Scientist: The target is bacterial large ribosomal subunit protein uL18.

Target sequence: MINELKRKKERRARVKRGLKKKIRGTPERPRLCVYRSNKHIYAQVIDDTRGHTLAAASSLEKDIPAGTKMEISREVGRRVAQRALAANVTKVVFDRNAYKYHGRVKALAEGAREGGLQF

Starting nanobody, numbered sequentially: QWQLVESGGGLVQAGGSLRLSCTASGFTYEIIQMGWYRQTAGNEREWVAFIVSPDFTGYADSVKGRFTISRDNAKNTVYLQMNSLKPEDTAVYYCATLTLSSVVTEQYWGQGTPVTVSS

Co-folded model of the target and the binder:
Amino acid sequence: MINELKRKKERRARVKRGLKKKIRGTPERPRLCVYRSNKHIYAQVIDDTRGHTLAAASSLEKDIPAGTKMEISREVGRRVAQRALAANVTKVVFDRNAYKYHGRVKALAEGAREGGLQF
Amino acid sequence: QWQLVESGGGLVQAGGSLRLSCTASGFTYEIIQMGWYRQTAGNEREWVAFIVSPDFTGYADSVKGRFTISRDNAKNTVYLQMNSLKPEDTAVYYCATLTLSSVVTEQYWGQGTPVTVSS
Repeated sequence: MINELKRKKERRARVKRGLKKKIRGTPERPRLCVYRSNKHIYAQVIDDTRGHTLAAASSLEKDIPAGTKMEISREVGRRVAQRALAANVTKVVFDRNAYKYHGRVKALAEGAREGGLQF
Repeated sequence: QWQLVESGGGLVQAGGSLRLSCTASGFTYEIIQMGWYRQTAGNEREWVAFIVSPDFTGYADSVKGRFTISRDNAKNTVYLQMNSLKPEDTAVYYCATLTLSSVVTEQYWGQGTPVTVSS
């Protein structure tokens, strides 16, 4: 009885910490982080141990093809992936930055996978 | 030779304000992002804010609503307006730039400017 209550309390505490825990990138598996505004989307590949951004891409780039916000987000994902690969990064941990995984955020992630990033 | 020249640090009472500035010069490639990090002794450098454009900024949760990042592109200068300062904001603040040449992303750091917030 006492051990069950203790395990239950510890599990709830673990879940609560996990909900607030930030995803961290390492040199071996950097963090692919997404930022979104109403008009634009931005992605970075970050080594959090050094505060180093290894690759970045955004919908603000001059040569972004015309298209829907979804199509543009996919292209941003492809570009950030190409730049990450040029920096010898193939494996990342995806950080949706508290956005829901759908729409433009999902399209960016799919583009990043198409571009060769594994996550 | 590239330079990042930071200013505006110092000693301030809790609840007070400071404005940091950082001027970038001598960079060969386009600066696509500017930002601020901070560091206390014995700890990793913590991201504070970035700016890609006036409409595309990001902030760490610990500073949202208190800090504002802005950029004067004509001067290649980034500012960090820090309001409602707390003792836990005490750190060395580092300016950072991100450049892009084709697919190569490179990040550069200033020397740091100390900020002390007294209780």

Colleague: All structures and binding outcomes here are computed rather than measured.

Scientist: What does F56L+L98Q do in the nanobody's CDR2 and CDR3?

Colleague: Predicted affinity falls, so the starting design remains the current lead. Leucine at 56 loses target L60, while Q98 adds hydrogen bonds to target Y42, Q44 and T53. These may not repay the nonpolar contact lost here and elsewhere in CDR3.

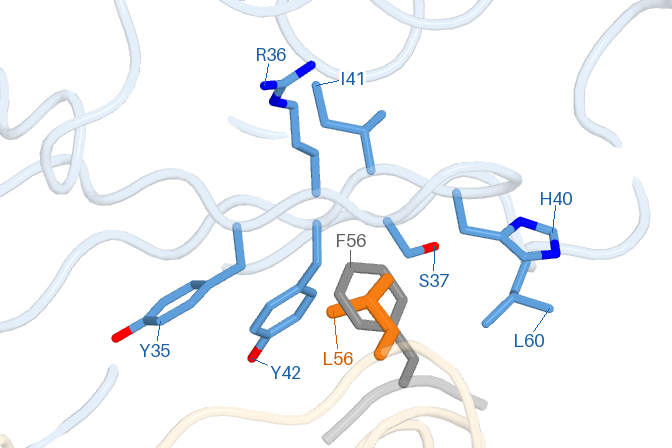
F56L beside target Y35, Y42 and L60, with the old side chain gray, the new one orange and target residues blue. Throughout, dashed lines are the polar contacts of just the one model drawn; the text goes by what most predictions agree on, which may be fewer bonds.

Scientist: And T105Y, in CDR3?

Colleague: The modelled interface deteriorates sharply. Threonine lies against target L54 and A55. Tyrosine gives up L54 and bonds to target R83 and the A56 backbone, but binder Q107 loses hydrogen bonds. The ring may be too bulky beside this strand.

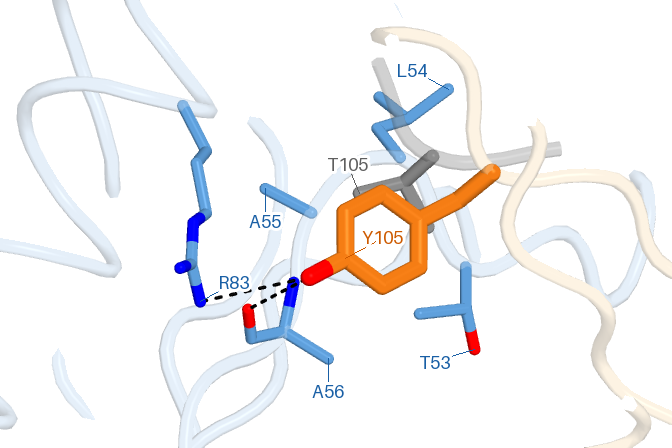
T105Y near target L54, A55, A56 and R83.

Scientist: What about F50P+L100I+V103T?

Colleague: The modelled interaction gets much weaker. In CDR2, F50 touches target Y35 and Y42, whereas proline reaches only Y35. In CDR3, I100 adds target A56 and T103 loosens from target A86. Losing the aromatic ring is a plausible cause, though not an isolated one.

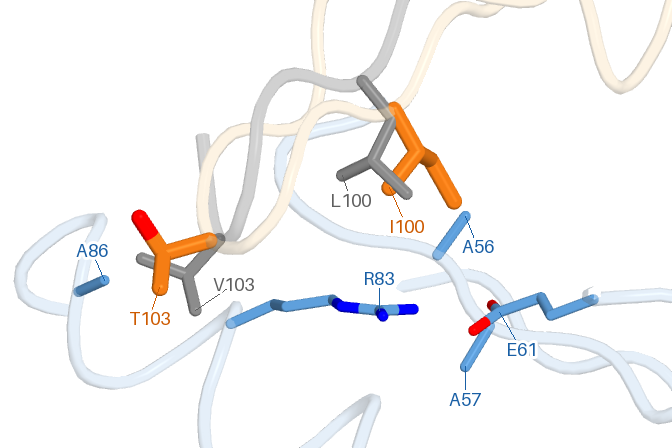
L100I+V103T with target A56, R83 and A86.

Scientist: How does V52I fare in CDR2?

Colleague: Predicted affinity rises, and this variant becomes the current lead. Isoleucine meets the same target residues as valine, Y42 and L60, so its extra carbon probably fills that hydrophobic space better.

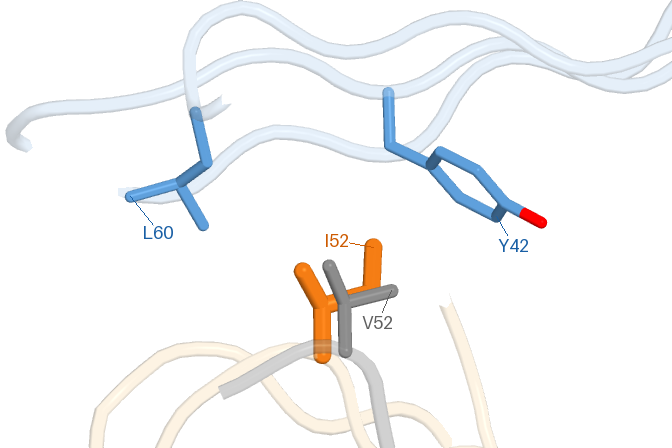
V52I against target Y42 and L60.

Scientist: Suppose F50Y+D55Q+L100D is added to that.

Colleague: It is predicted to destabilize the complex severely, leaving no reliable pose to interpret. Beforehand, F50 sits against target tyrosines, D55 grazes target S37 and K39, and L100 leans on target R83. Making hydrophobic contacts more polar may be costly.

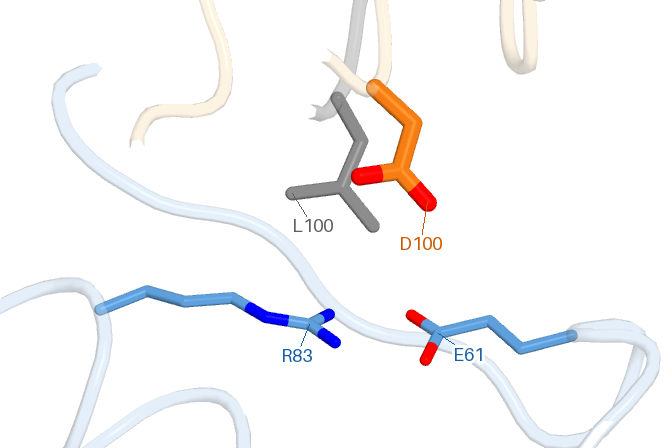
L100D near target E61 and R83, with the variant overlaid on the earlier pose.

Scientist: What happens with Q33T+D55W, in CDR1 and CDR2?

Colleague: The modelled interaction gets weaker. Threonine keeps the hydrogen bond to target Y42 but loses glutamine's packing against it, perhaps because it is shorter. Tryptophan finds no lasting partner.

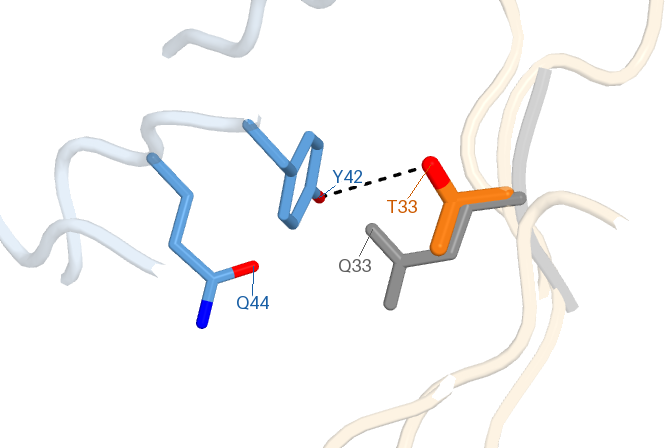
Q33T beside target Y42 and Q44.

Scientist: And V103I alone?

Colleague: Predicted affinity is essentially unchanged, so the V52I variant remains the current lead. Either side chain touches A86 on a target helix.

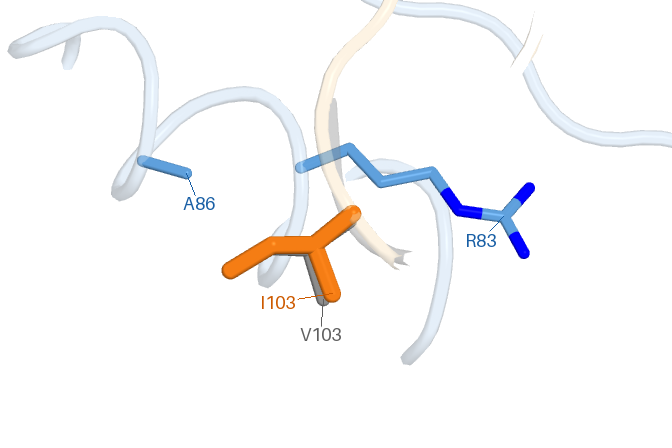
V103I near target R83 and A86.

Scientist: What of F56L+G58R+V103I?

Colleague: The modelled interface improves, and all three substitutions enter the current lead. Glycine 58 in CDR2 has no stable contact, whereas arginine lies against target Y35 and hydrogen-bonds to target Y99 and the R36 backbone. L56 covers less than phenylalanine, I103 makes only glancing contact, and binder D55 gains a bond to target S37. Arginine's reach is an attractive explanation, but no variant isolates it.

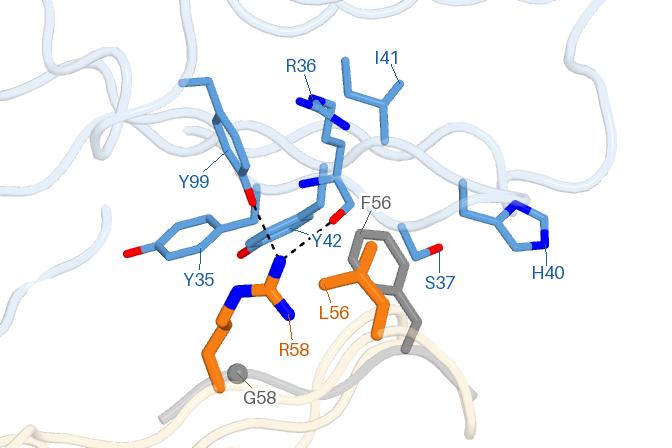
F56L+G58R with target Y35, R36, S37 and Y99.

Scientist: How about I52F+L100Y+Q107N?

Colleague: Predicted affinity falls steeply. F52 leaves target L60 for Y35 and Q44 while staying on Y42, and binder Q33 and F50 lose their contacts with that tyrosine. Y100 trades target R83 for bonds to S58 and E61, and N107 adds one to target H52. Crowding around target Y42 may outweigh those gains.

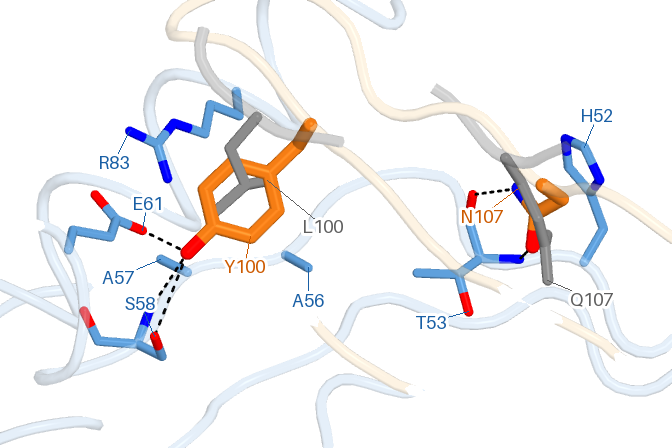
L100Y+Q107N among target H52, T53, S58, E61 and R83.

Scientist: What does Q33Y+S102R give?

Colleague: It is predicted to stabilize the complex and becomes the current lead. Position 33 exchanges hydrogen bonds to target Y42 and Q44 for ring contact with Y42. In CDR3, R102 keeps serine's backbone bond to target R83. Aromatic packing may be the benefit, although either substitution could contribute.

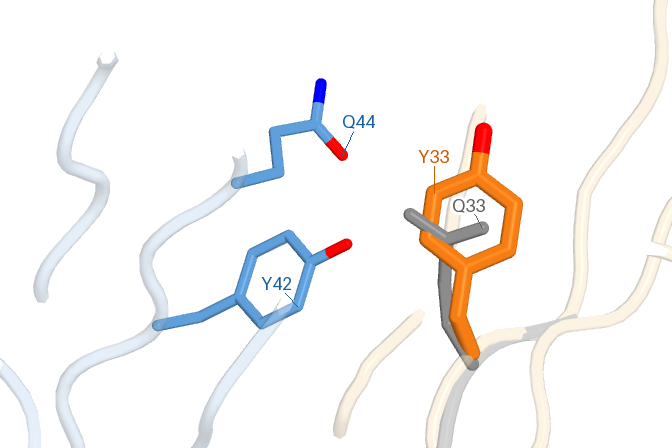
Q33Y beside target Y42 and Q44.

Scientist: And D55T+L100F?

Colleague: The modelled interface deteriorates greatly. T55 loses aspartate's contacts with target S37 and K39, and the nanobody docks differently. Position 100 moves from target A56, E61 and R83 to the sheet around Y35 and Y42, so its new contacts reflect a different binding arrangement.

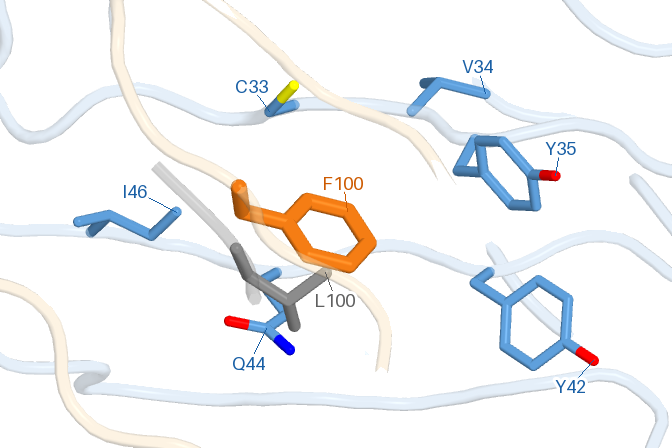
L100F near target Y35, Y42 and Q44, with the old binder overlaid on the new pose.

Scientist: What about F50E by itself?

Colleague: The modelled interaction becomes far weaker, and no dependable pose emerges. Phenylalanine rests against target Y35 and Y42. A carboxylate would remove that aromatic contact and probably be costly to bury.

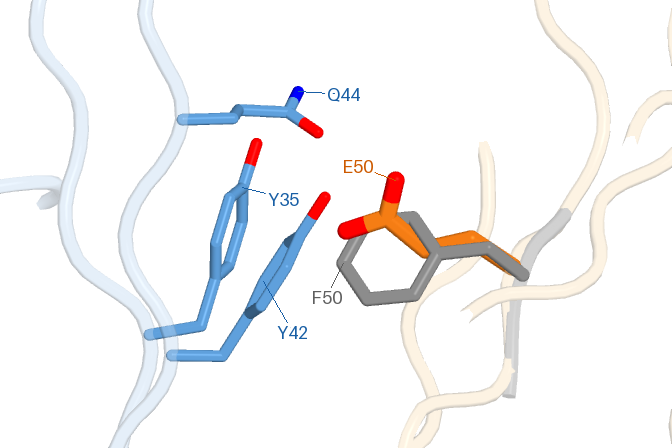
F50E near target Y35 and Y42, with the variant placed on the earlier pose.

Scientist: How does Y33W+L100K do?

Colleague: Predicted affinity falls a long way. W33 keeps contact with target Y42 and adds a hydrogen bond. K100 forms a salt bridge with target E61, but loses leucine's packing with target A56 and R83 and brings its positive charge near that arginine. Repulsion and lost packing may outweigh the bridge.

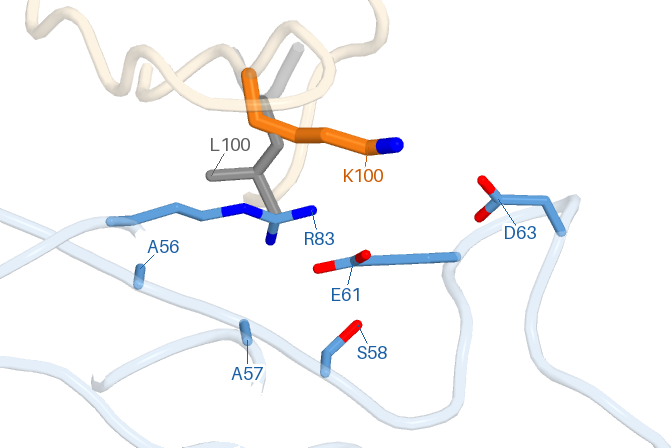
L100K among target A56, E61 and R83.

Scientist: And F50Y+D55M?

Colleague: This pair is predicted to destabilize the complex badly, with the pose left uncertain. Methionine cannot reproduce aspartate's bond to target S37, and tyrosine adds a hydroxyl where F50 meets target Y35 and Y42. Either could be responsible.

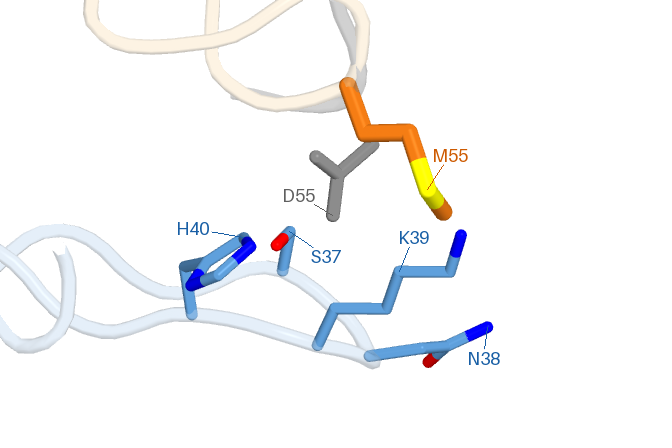
D55M near target S37 and K39, with the variant superimposed on the earlier pose.

Scientist: What if L56F+I103V restores those starting residues?

Colleague: The modelled interface deteriorates, so L56 and I103 stay. Phenylalanine adds target Y42, but binder D55 loses target S37 and binder I32 loses target E61. Position 103 remains peripheral. Since V103I alone is neutral earlier, I suspect leucine at 56 accommodates its neighbours better in this background.

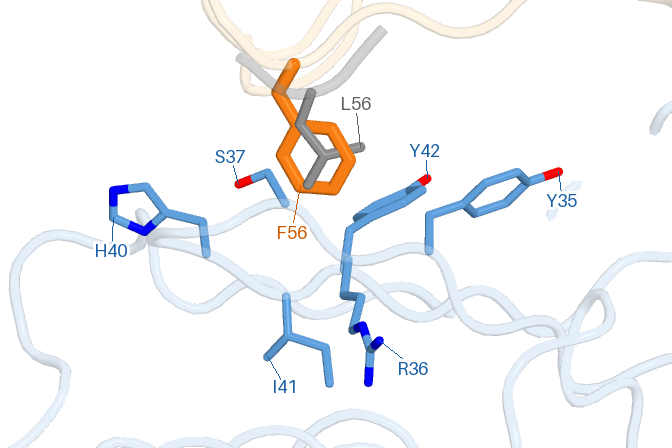
L56F beside target Y35, S37, H40 and Y42.

Scientist: What comes of D55Y+R102Y+I103Q?

Colleague: A much weaker modelled interaction, in a different pose. Y55 loses the hold on target S37 and K39. Position 102 leaves target R83 for R24, R31 and D48, and Q103 only brushes target K20. The contacts don't reveal which substitution drives the move.

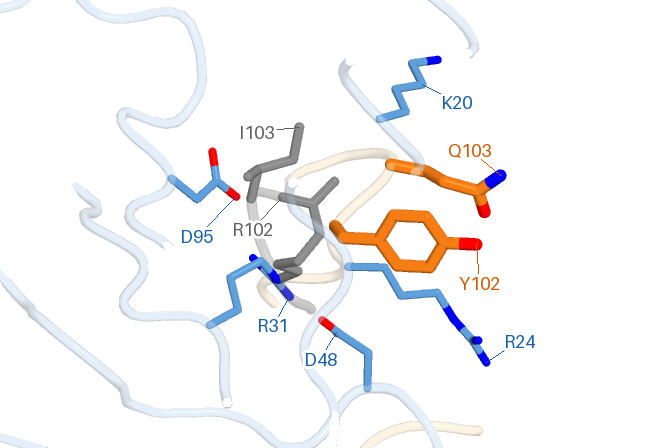
R102Y+I103Q near target K20, R24, R31 and D48, with the old binder overlaid on the new pose.

Scientist: And S53I+T105W+Q107N?

Colleague: Predicted affinity falls heavily, without a trustworthy pose. In the current lead, S53 in CDR2 hardly meets the target, while T105 and Q107 bond to its backbone at A56, G51 and T53. A bulky ring and a shorter amide could spoil that fit.

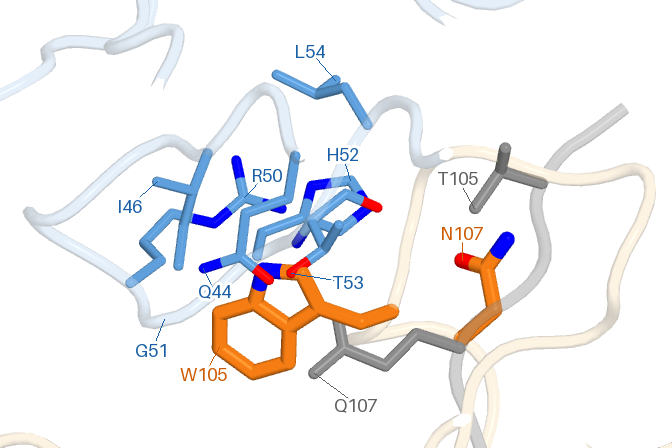
T105W+Q107N near target G51, T53 and L54, with the variant placed on the earlier pose.

Scientist: What does V104E do in CDR3?

Colleague: The modelled interface deteriorates severely. Both valine and glutamate merely skim target R83, so the local contacts don't explain it. Elsewhere, binder I52, T105 and Q107 lose contacts with target L60, L54 and G51, respectively, which might reflect a shift in the loop.

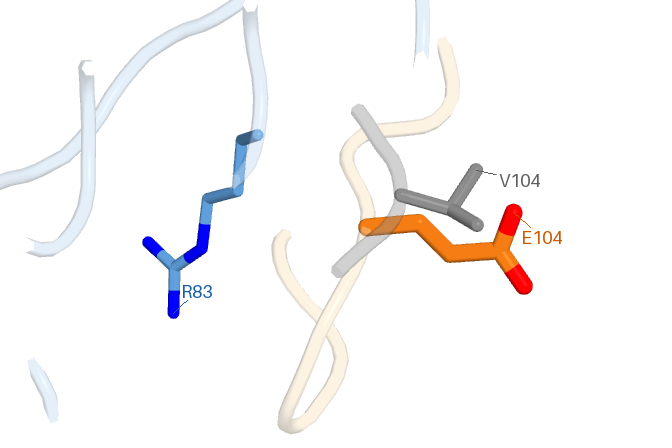
V104E beside target R83.

Scientist: Which design is best overall?

Colleague: The one carrying Q33Y+V52I+F56L+G58R+S102R+V103I. Its predicted affinity is far above the starting design's, and its interface is modelled with confidence.

Final sequence: QWQLVESGGGLVQAGGSLRLSCTASGFTYEIIYMGWYRQTAGNEREWVAFIISPDLTRYADSVKGRFTISRDNAKNTVYLQMNSLKPEDTAVYYCATLTLSRIVTEQYWGQGTPVTVSS

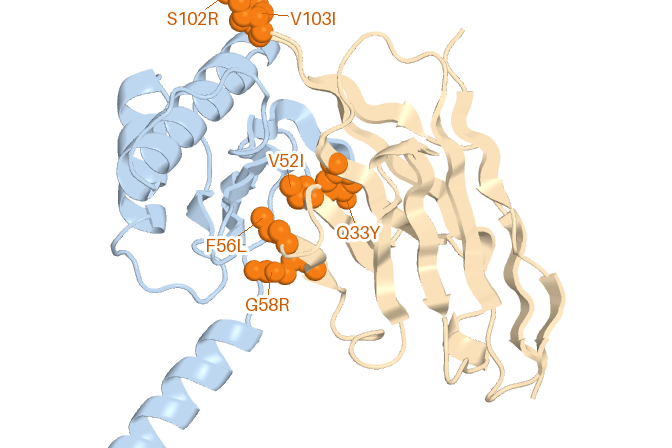
The whole final complex, with the target pale blue, the binder pale orange and side chains that differ from the start as orange spheres.

Scientist: So what does this target want from a binder?

Colleague: The predictions favor hydrophobic cover over target Y35, Y42 and L60, supplied by binder Y33, F50, I52 and L56. At that patch's edge, they favor polar partners: binder D55 for target S37, and binder R58 for target Y99 and the R36 backbone. Of the retained substitutions, only V52I shows a benefit alone.

In CDR3, they favor leucine at 100, fitting between target A56, E61 and R83, with a small T105 and a full-length Q107 bonding to the target backbone. Position 103 appears to accept valine or isoleucine.

They argue against glutamate at 50 or 104 and a large ring at 105. Less directly, the combined variants warn against replacing D55 or putting a charge or an aromatic ring at 100. Extra hydrogen bonds or a salt bridge need not raise predicted affinity when existing contacts are lost in exchange.